User: The target is sporulation protein SsgA.

Target sequence: MERPVSVVEHELELNLVLSPEHSVPVPARLSYGSHDPYAVYVTFHLDTGNPVTWVFARELLVEGTFRPCGQGDVRIWPTRSGRRSVLCLALSSPAGDALLEAPLPAVAAWLERAHRLVPPGSEMSTLDMDGSLAELLA

Starting binder: MSPVEKMLEEIKEEVEDEKIKKLIEKIQEMIREGSDPEEIAKLRLYLVELVKKDGVVIQMVYNWWRYLLQ

In silico complex, binder last:
């Protein structure tokens, strides 16, 4: 009997910021599983029928709820949009750049669920790691 | 050089630890040989564990991983 993979998921709506005056809603799904304990998968529906998945370092996303972080292709920072606290994601790829806003309290609450599933510092305890790394490198 | 290999070269340039560089080189070799994706995924987890305190480098690894999955 195999150990079940534990997963926490959440669906939410992001704003894709096209200009200072124009944003469009983008449905998204957050997914975190114990089989890949350092990563958060976010699936965006940027246009109908072609979902896009990005992978974020879990702890970078957590840091971004408190302070600006990241460099290059992924930059994350908290800010306000009107009366609401939002988490900004500035994402770059060969296909182009995107600026997204997520509801910060919802993302933070979901990240707390991910932390309860696999606490920071115990990520490797959910993986079958042995001494075989030296053999692979040889 | 493919985009996947180029991304791994960029990660290799950002790290100084020779053990990490060797791991990246092994991953590059496995990709070229068409090795089992499950084994490549396991090596990716080792790479993240070795660089976990450098948030920039970890995210570069996940950018590479996302590209590989497509």
């Amino acid at each position: 009997m195999e150990r079940p993979v534990s997963v926490v998921e959440h669906e939410l709506e992001l704003n894709l910021v096209l200009s200072p005056e124009h944003s469009v809603p983008v449905p998204a799904r957050l997914s975190y599983g114990s089989h890949d304990p350092y990563a958060v998968y976010v699936t965006f529906h940027l246009d109908t029928g072609n979902p896009v998945t990005w992978v974020f370092a879990r702890e970078l996303l957590v840091e971004g709820t408190f302070r600006p972080c990241g460099q290059g292709d992924v930059r994350i920072w908290p800010t306000r949009s009107g009366r609401r606290s939002v988490l900004c994601l500035a994402l770059s790829s060969p296909a182009g750049d995107a600026l997204l806003e997520a509801p910060l309290p919802a993302v933070a609450a979901w990240l707390e669920r991910a932390h309860r599933l696999v606490p920071p510092g115990s990520e490797m305890s959910t993986l079958d790691m042995d001494g075989s790394l030296a053999e692979l490198l040889a | 050089m493919s985009p996947v290999e180029k991304m791994l070269e960029e990660i290799k340039e950002e790290v100084e630890d020779e053990k990490i560089k060797k791991l990246i080189e092994k991953i590059q070799e496995m990709i070229r040989e068409g090795s089992d994706p499950e084994e490549i995924a396991k090596l990716r987890l080792y790479l993240v564990e070795l660089v976990k305190k450098d948030g920039v480098v970890i995210q570069m690894v996940y950018n590479w991983w996302r590209y590989l999955l497509q």

Reply: All structures and binding effects here are computed estimates, untested by experiment.

User: What happens with leucine in place of binder Val48 and serine in place of Asn63? Val48 rests against target Tyr38, while Asn63 grazes target Asp73 and Val74.

Reply: This mutant is predicted to bind worse, so the starting design remains the incumbent. It has no reliable modelled placement, leaving the new contacts and the responsible replacement unknown.

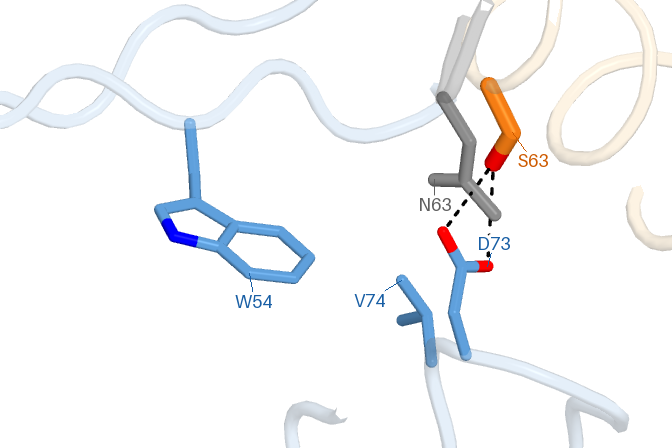
Serine in place of binder Asn63 near target Trp54, Asp73 and Val74, with the old side chain gray, the new one orange and target residues blue. These views use one predicted model apiece and draw its polar contacts as dashes; the discussion ignores those that don't recur across predictions.

User: And isoleucine in place of Leu23, with leucine in place of Gln59? Leu23 touches target Leu137. Gln59 hydrogen-bonds to the target backbone at Val55 and Ala57 and lies against target Leu60 and Val74.

Reply: The pair is expected to reduce affinity. Its contacts are uncertain, but leucine's side chain cannot hydrogen-bond to that target strand, which may explain the loss.

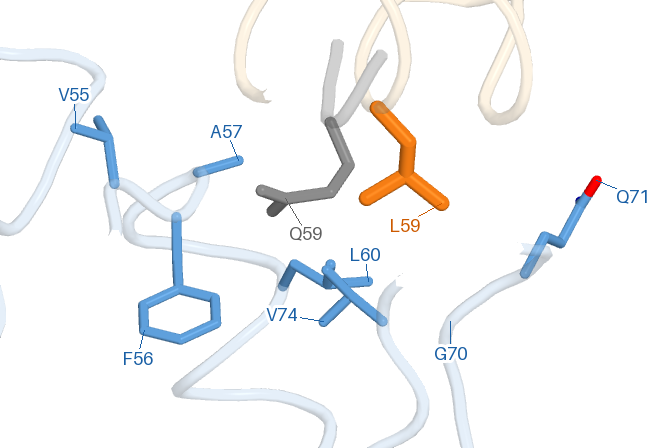
Leucine in place of Gln59, near target Val55, Ala57, Leu60 and Val74.

User: What about lysine in place of Glu49 and histidine in place of Gln70? Glu49 hydrogen-bonds to target Tyr38 and touches target Met124; Gln70 has no lasting target contact.

Reply: These replacements are predicted to diminish binding. No clear arrangement emerges. Reversing an interface charge is a plausible cause, though it is not tested alone.

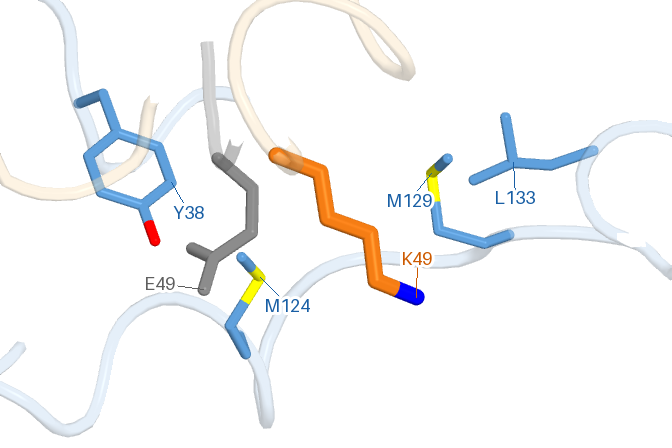
Lysine in place of Glu49, near target Tyr38 and Met124.

User: Suppose histidine goes in place of that same Glu49, and serine in place of Gly55, which brushes target Leu60?

Reply: This mutant is predicted to bind better and becomes the incumbent. His49 keeps the hydrogen bond and nestles against target Tyr38, Met124 and Met129, while Ser55 settles on target Leu60. A polar ring may suit these aromatic and methionine neighbours, but either replacement could supply the gain.

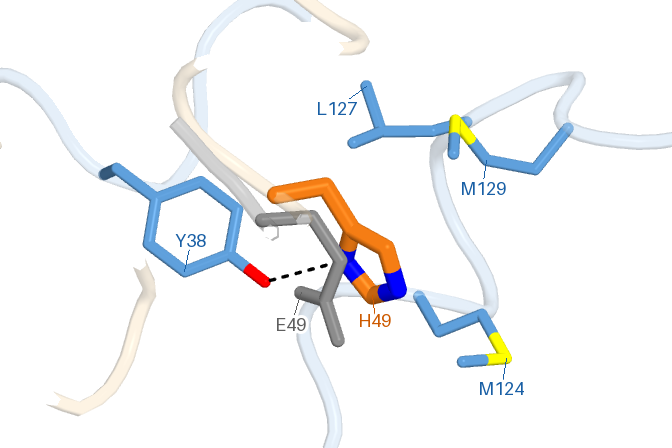
Histidine in place of Glu49, near target Tyr38, Met124 and Met129.

User: How about glycine in place of Lys52 and lysine in place of Ile58? The old residues contact target Tyr38 and Ala57, respectively.

Reply: Predicted binding is about the same, so the incumbent stays. Gly52 loses target Tyr38, but Lys58 reaches it. Binder Arg66 gains a hydrogen bond to the backbone of target Thr53, while binder Tyr62 loses one to target Asp36. These changes may cancel out.

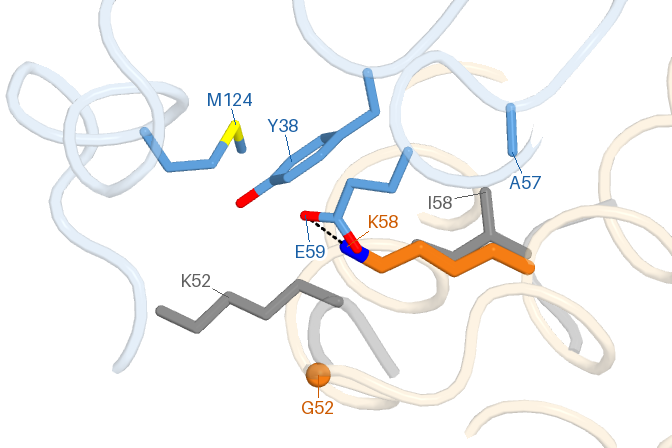
Lysine in place of Ile58 and glycine in place of Lys52, near target Tyr38 and Ala57.

User: What of arginine in place of both Glu14 and Tyr46? Glu14 has no regular target partner. Tyr46 hydrogen-bonds to the backbone of target Asp128 and leans on target Met129 and Leu133.

Reply: Expected affinity is essentially unchanged, and neither replacement is kept. Arg14 skims target Gln71, and Arg46 lies against target Met129 and Leu136. Binder Lys22 gains target Leu137 as binder Lys26 loses target Leu136. Arginine's long hydrocarbon stem may partly stand in for the ring.

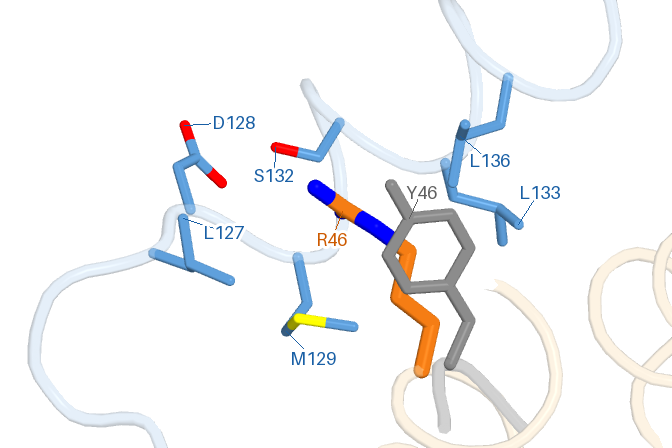
Arginine in place of Tyr46, near target Met129, Leu133 and Leu136.

User: Consider phenylalanine in place of Gln59 and methionine in place of Tyr62. Gln59 holds the target strand and now also touches target Phe56. Tyr62 bonds to target Asp36 and contacts target Tyr38, Ala39, Val55 and Ala57.

Reply: The mutant is predicted to bind far worse and cannot be placed reliably. Giving up hydrogen bonds at both positions is a likely reason.

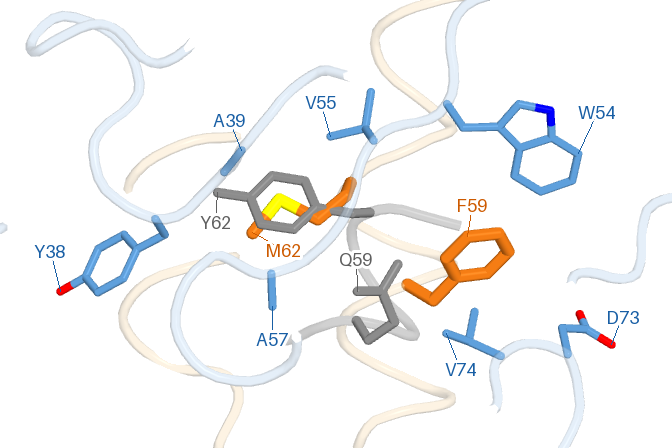
Phenylalanine in place of Gln59 and methionine in place of Tyr62, near target Tyr38, Val55 and Ala57.

User: What does methionine in place of the strand-bonding Gln59 do alone?

Reply: It is expected to reduce affinity sharply, with no dependable bound arrangement. Methionine is similar in size but lacks the amide, suggesting that the target backbone needs a hydrogen-bonding partner here.

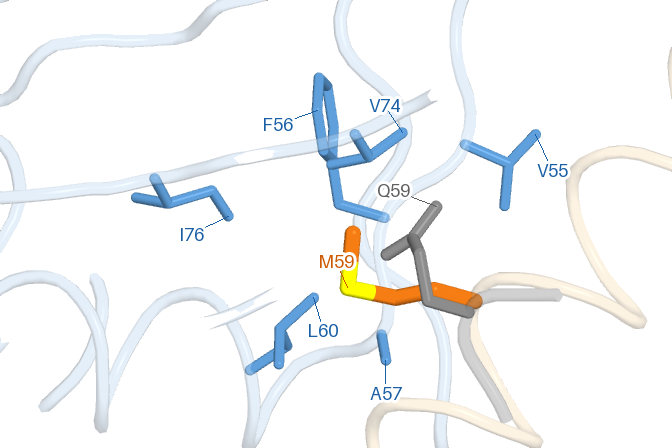
Methionine in place of Gln59, overlaid on the incumbent's pose near target Val55, Phe56 and Ala57.

User: And valine in place of the noncontacting Glu14, with isoleucine in place of Gln59 at the target strand?

Reply: Together they are predicted to diminish binding. The contacts are unresolved, but the missing amide again offers an explanation, with valine's share unknown.

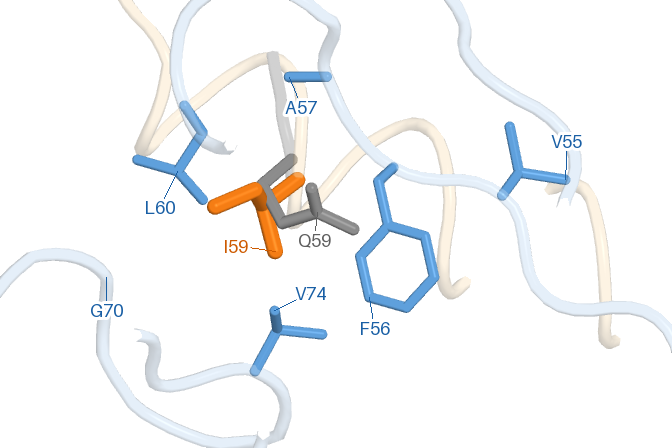
Isoleucine in place of Gln59, overlaid on the incumbent's pose near target Val55, Ala57 and Leu60.

User: What about arginine in place of Tyr46 and tyrosine in place of His49? Both old residues touch target Met129; Tyr46 also engages target Asp128 and Leu133, and His49 target Tyr38 and Met124.

Reply: This mutant is predicted to bind worse. Arg46 hydrogen-bonds to target Ser132 and touches target Leu133, while Tyr49 meets target Met124 and Leu133 but loses Tyr38. Binder Leu43 leaves target Leu136, and binder Tyr62 gains target Phe56 but loses its bond to target Asp36. Since Arg46 is tolerated in another pairing, the larger ring at 49 is the likelier cause.

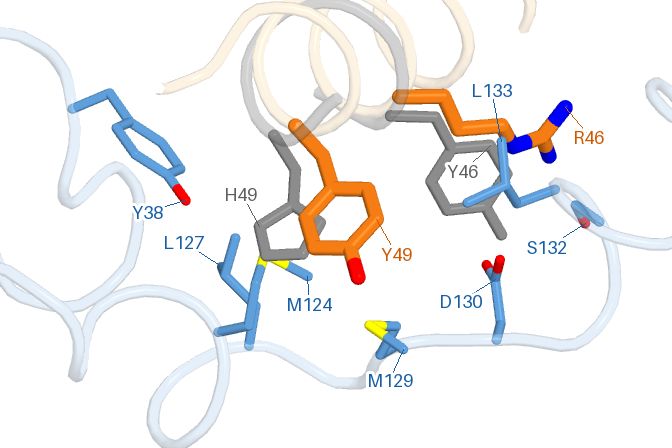
Arginine in place of Tyr46 and tyrosine in place of His49, near target Tyr38, Met124, Ser132 and Leu133.

User: Suppose glycine goes in place of Ser55, which touches target Leu60, and leucine in place of the strand-bonding Gln59?

Reply: That is predicted to diminish binding greatly, and the placement is uncertain. Losing the amide probably matters, and glycine may also loosen the binder's helix.

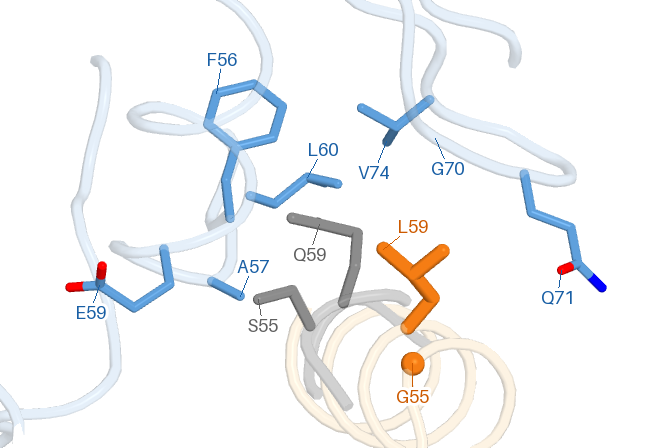
Leucine in place of Gln59 and glycine in place of Ser55, near target Ala57, Leu60 and Val74.

User: How about leucine in place of Lys52 and asparagine in place of Val56? Lys52 rests on target Tyr38, and Val56 on target Gln71.

Reply: The pair is expected to reduce affinity. Without a trustworthy bound structure, the contacts cannot explain why.

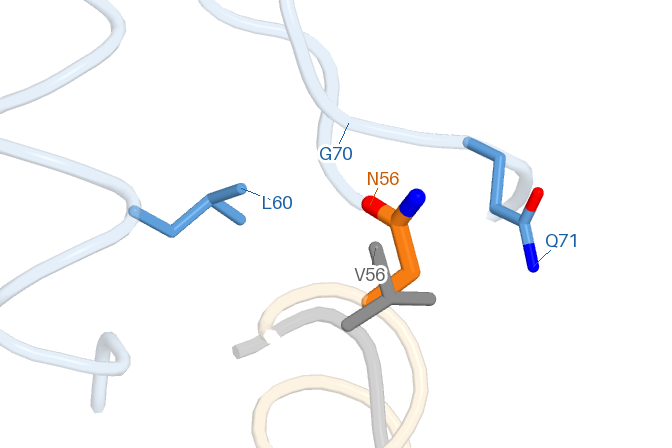
Asparagine in place of Val56, near target Leu60, Gly70 and Gln71.

User: What follows from phenylalanine in place of His49 and tryptophan in place of Tyr62? The old rings hydrogen-bond to target Tyr38 and Asp36, respectively.

Reply: This mutant is predicted to bind much worse, with no settled position. Phenylalanine lacks histidine's nitrogens, and tryptophan is bulkier than tyrosine and lacks its hydroxyl, so either could spoil the fit.

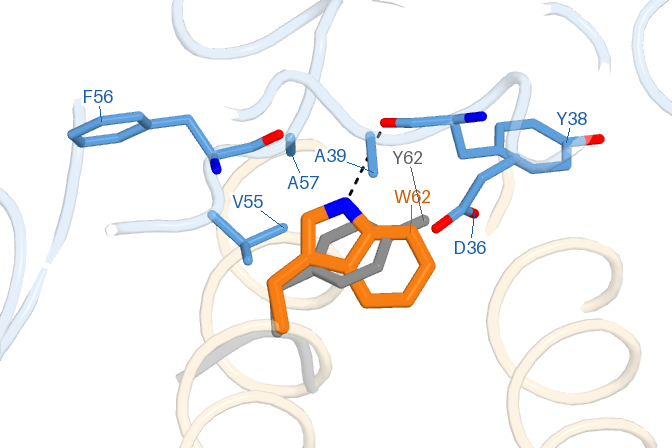
Tryptophan in place of Tyr62, near target Asp36, Tyr38 and Val55.

User: And tyrosine in place of Leu23, with arginine in place of Gln59? Leu23 now only grazes target Leu136 and Leu137, while Gln59 bonds to the target strand.

Reply: These are expected to reduce affinity severely. The new contacts are unclear. Arginine is longer than glutamine and its side chain cannot accept hydrogen bonds, so it may match the strand poorly; tyrosine could also contribute.

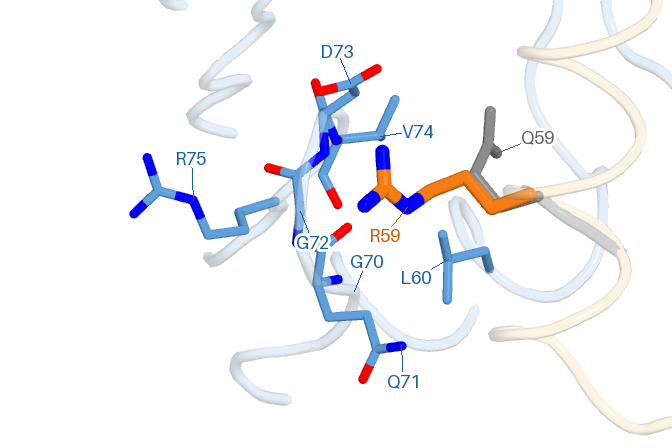
Arginine in place of Gln59, overlaid on the incumbent's pose near target Leu60, Gln71 and Val74.

User: What about just leucine in place of Asn63, which lightly touches target Asp73 and Val74?

Reply: It is predicted to bind worse and has no reliable placement. The earlier mutant carrying serine here also loses ground, hinting that asparagine's shape and polarity matter, though such faint contacts explain little.

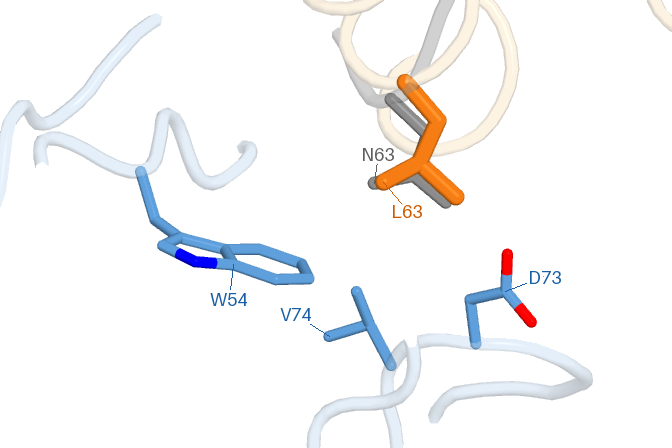
Leucine in place of Asn63, near target Trp54, Asp73 and Val74.

User: And leucine in place of Trp65? That ring hydrogen-bonds to target Tyr41 in the starting design but only brushes it in the incumbent.

Reply: This replacement is predicted to boost binding greatly and joins the incumbent. Leu65 itself makes no persistent target contact. Binder Ser55, Ile58 and Gln59 gain packing against target Glu59, Tyr38 and Ala57, respectively. Target Tyr38 loses its hydrogen bond with binder His49 and its contact with binder Lys52, and binder Tyr62 leaves target Ala57. These exchanges do not clearly explain the gain; perhaps shedding a bulky ring lets the helix seat better.

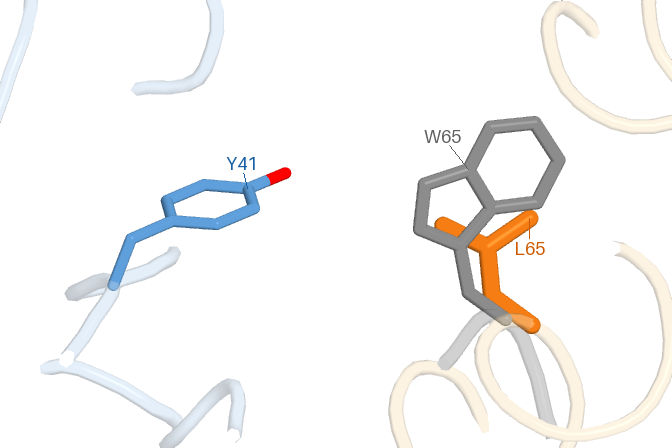
Leucine in place of Trp65, near target Tyr41.

User: What of isoleucine in place of Arg66 and arginine in place of Tyr67? Arg66 lies against target Trp54, and Tyr67 against target Pro94.

Reply: The pair is expected to enhance affinity, and both carry forward. Ile66 meets target Val55, while Arg67 only skims target Pro94. Binder Ser55 and Gln59 lose their newly gained packing. Isoleucine may suit the nonpolar valine on the target strand, though its effect is not isolated.

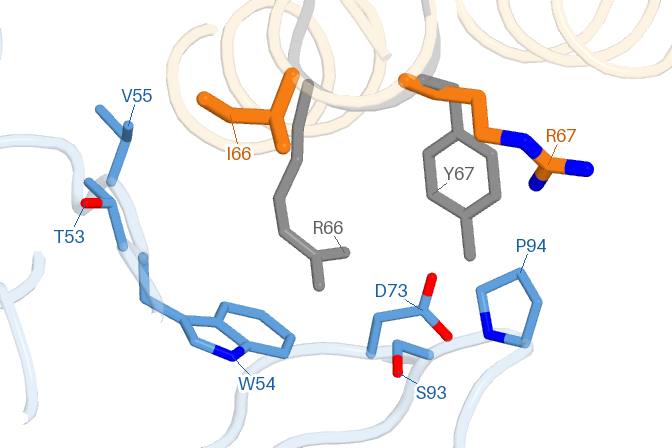
Isoleucine in place of Arg66 and arginine in place of Tyr67, near target Trp54, Val55 and Pro94.

User: How does leucine in place of Val48 fare alone? The valine still rests on target Tyr38.

Reply: The mutant is predicted to bind far worse. Leu48 keeps that contact, but binder Arg44 loses its salt bridge to target Asp36, and binder Leu45 leaves target Leu127. The longer side chain may wedge this helix away from the target.

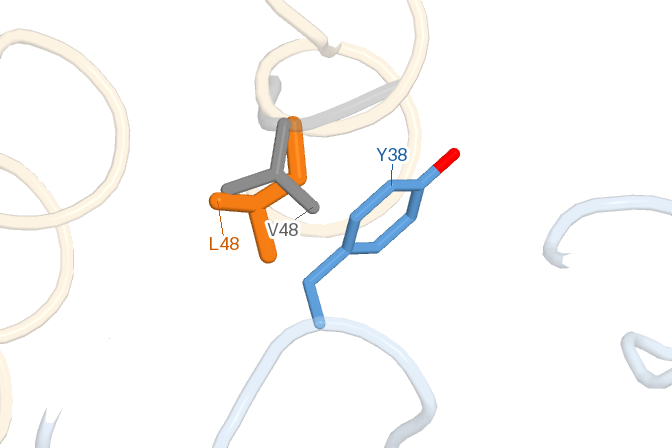
Leucine in place of Val48, near target Tyr38.

User: What about isoleucine in place of Glu39 and lysine in place of Ala41? Neither old residue consistently touches the target.

Reply: They are predicted to diminish binding sharply. No dependable complex emerges, and contacts do not explain the result. The replacements might disturb the binder's own fold or charge balance.

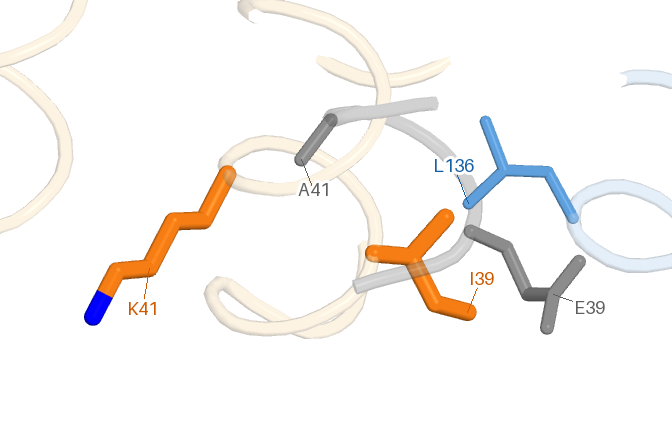
Isoleucine in place of Glu39 and lysine in place of Ala41, with target Leu136.

User: Which design is best overall?

Reply: The incumbent carrying His49, Ser55, Leu65, Ile66 and Arg67, which is predicted to bind far better than the starting design.

Its sequence: MSPVEKMLEEIKEEVEDEKIKKLIEKIQEMIREGSDPEEIAKLRLYLVHLVKKDSVVIQMVYNWLIRLLQ

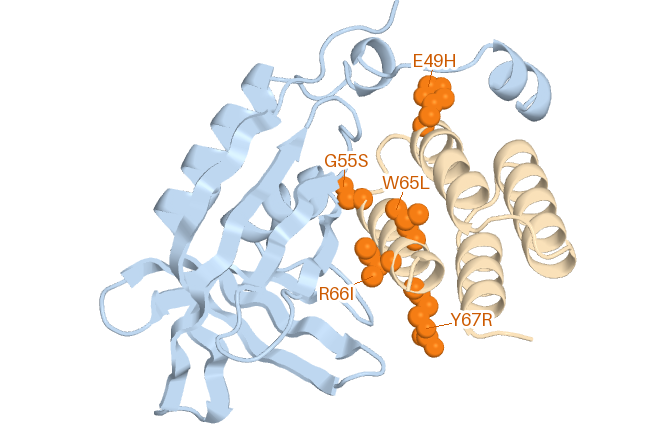
The whole final complex, with the target pale blue, the binder pale orange and side chains that differ from the start as orange spheres.

User: What does this target want from a binder?

Reply: The predictions favor glutamine at binder position 59, its amide bonding to the backbone of target Val55 and Ala57. Every mutant lacking it is predicted to bind worse. Along the same binder helix, they favor Tyr62 bonding to target Asp36, small Ser55 against target Leu60, Val56 against target Gln71 and asparagine at 63. Leucine is preferred over tryptophan at 65, and nonpolar Ile66 is favored together with Arg67.

On the neighbouring binder helix, the favored design pairs positively charged Arg44 with target Asp36 and compact Val48 with target Tyr38. Binder Leu45, Tyr46 and His49 cover the target's nonpolar Met124, Leu127, Met129 and Leu133, while binder Leu23 and Lys26 extend that cover to the target's terminal leucines.

Binder positions 46, 52 and 58 tolerate certain paired replacements. The predictions argue against losing the amide at 59, adding bulk at 48, enlarging the rings at 49 and 62 together, or assuming that residues without target contacts, such as 39 and 41, are free to change.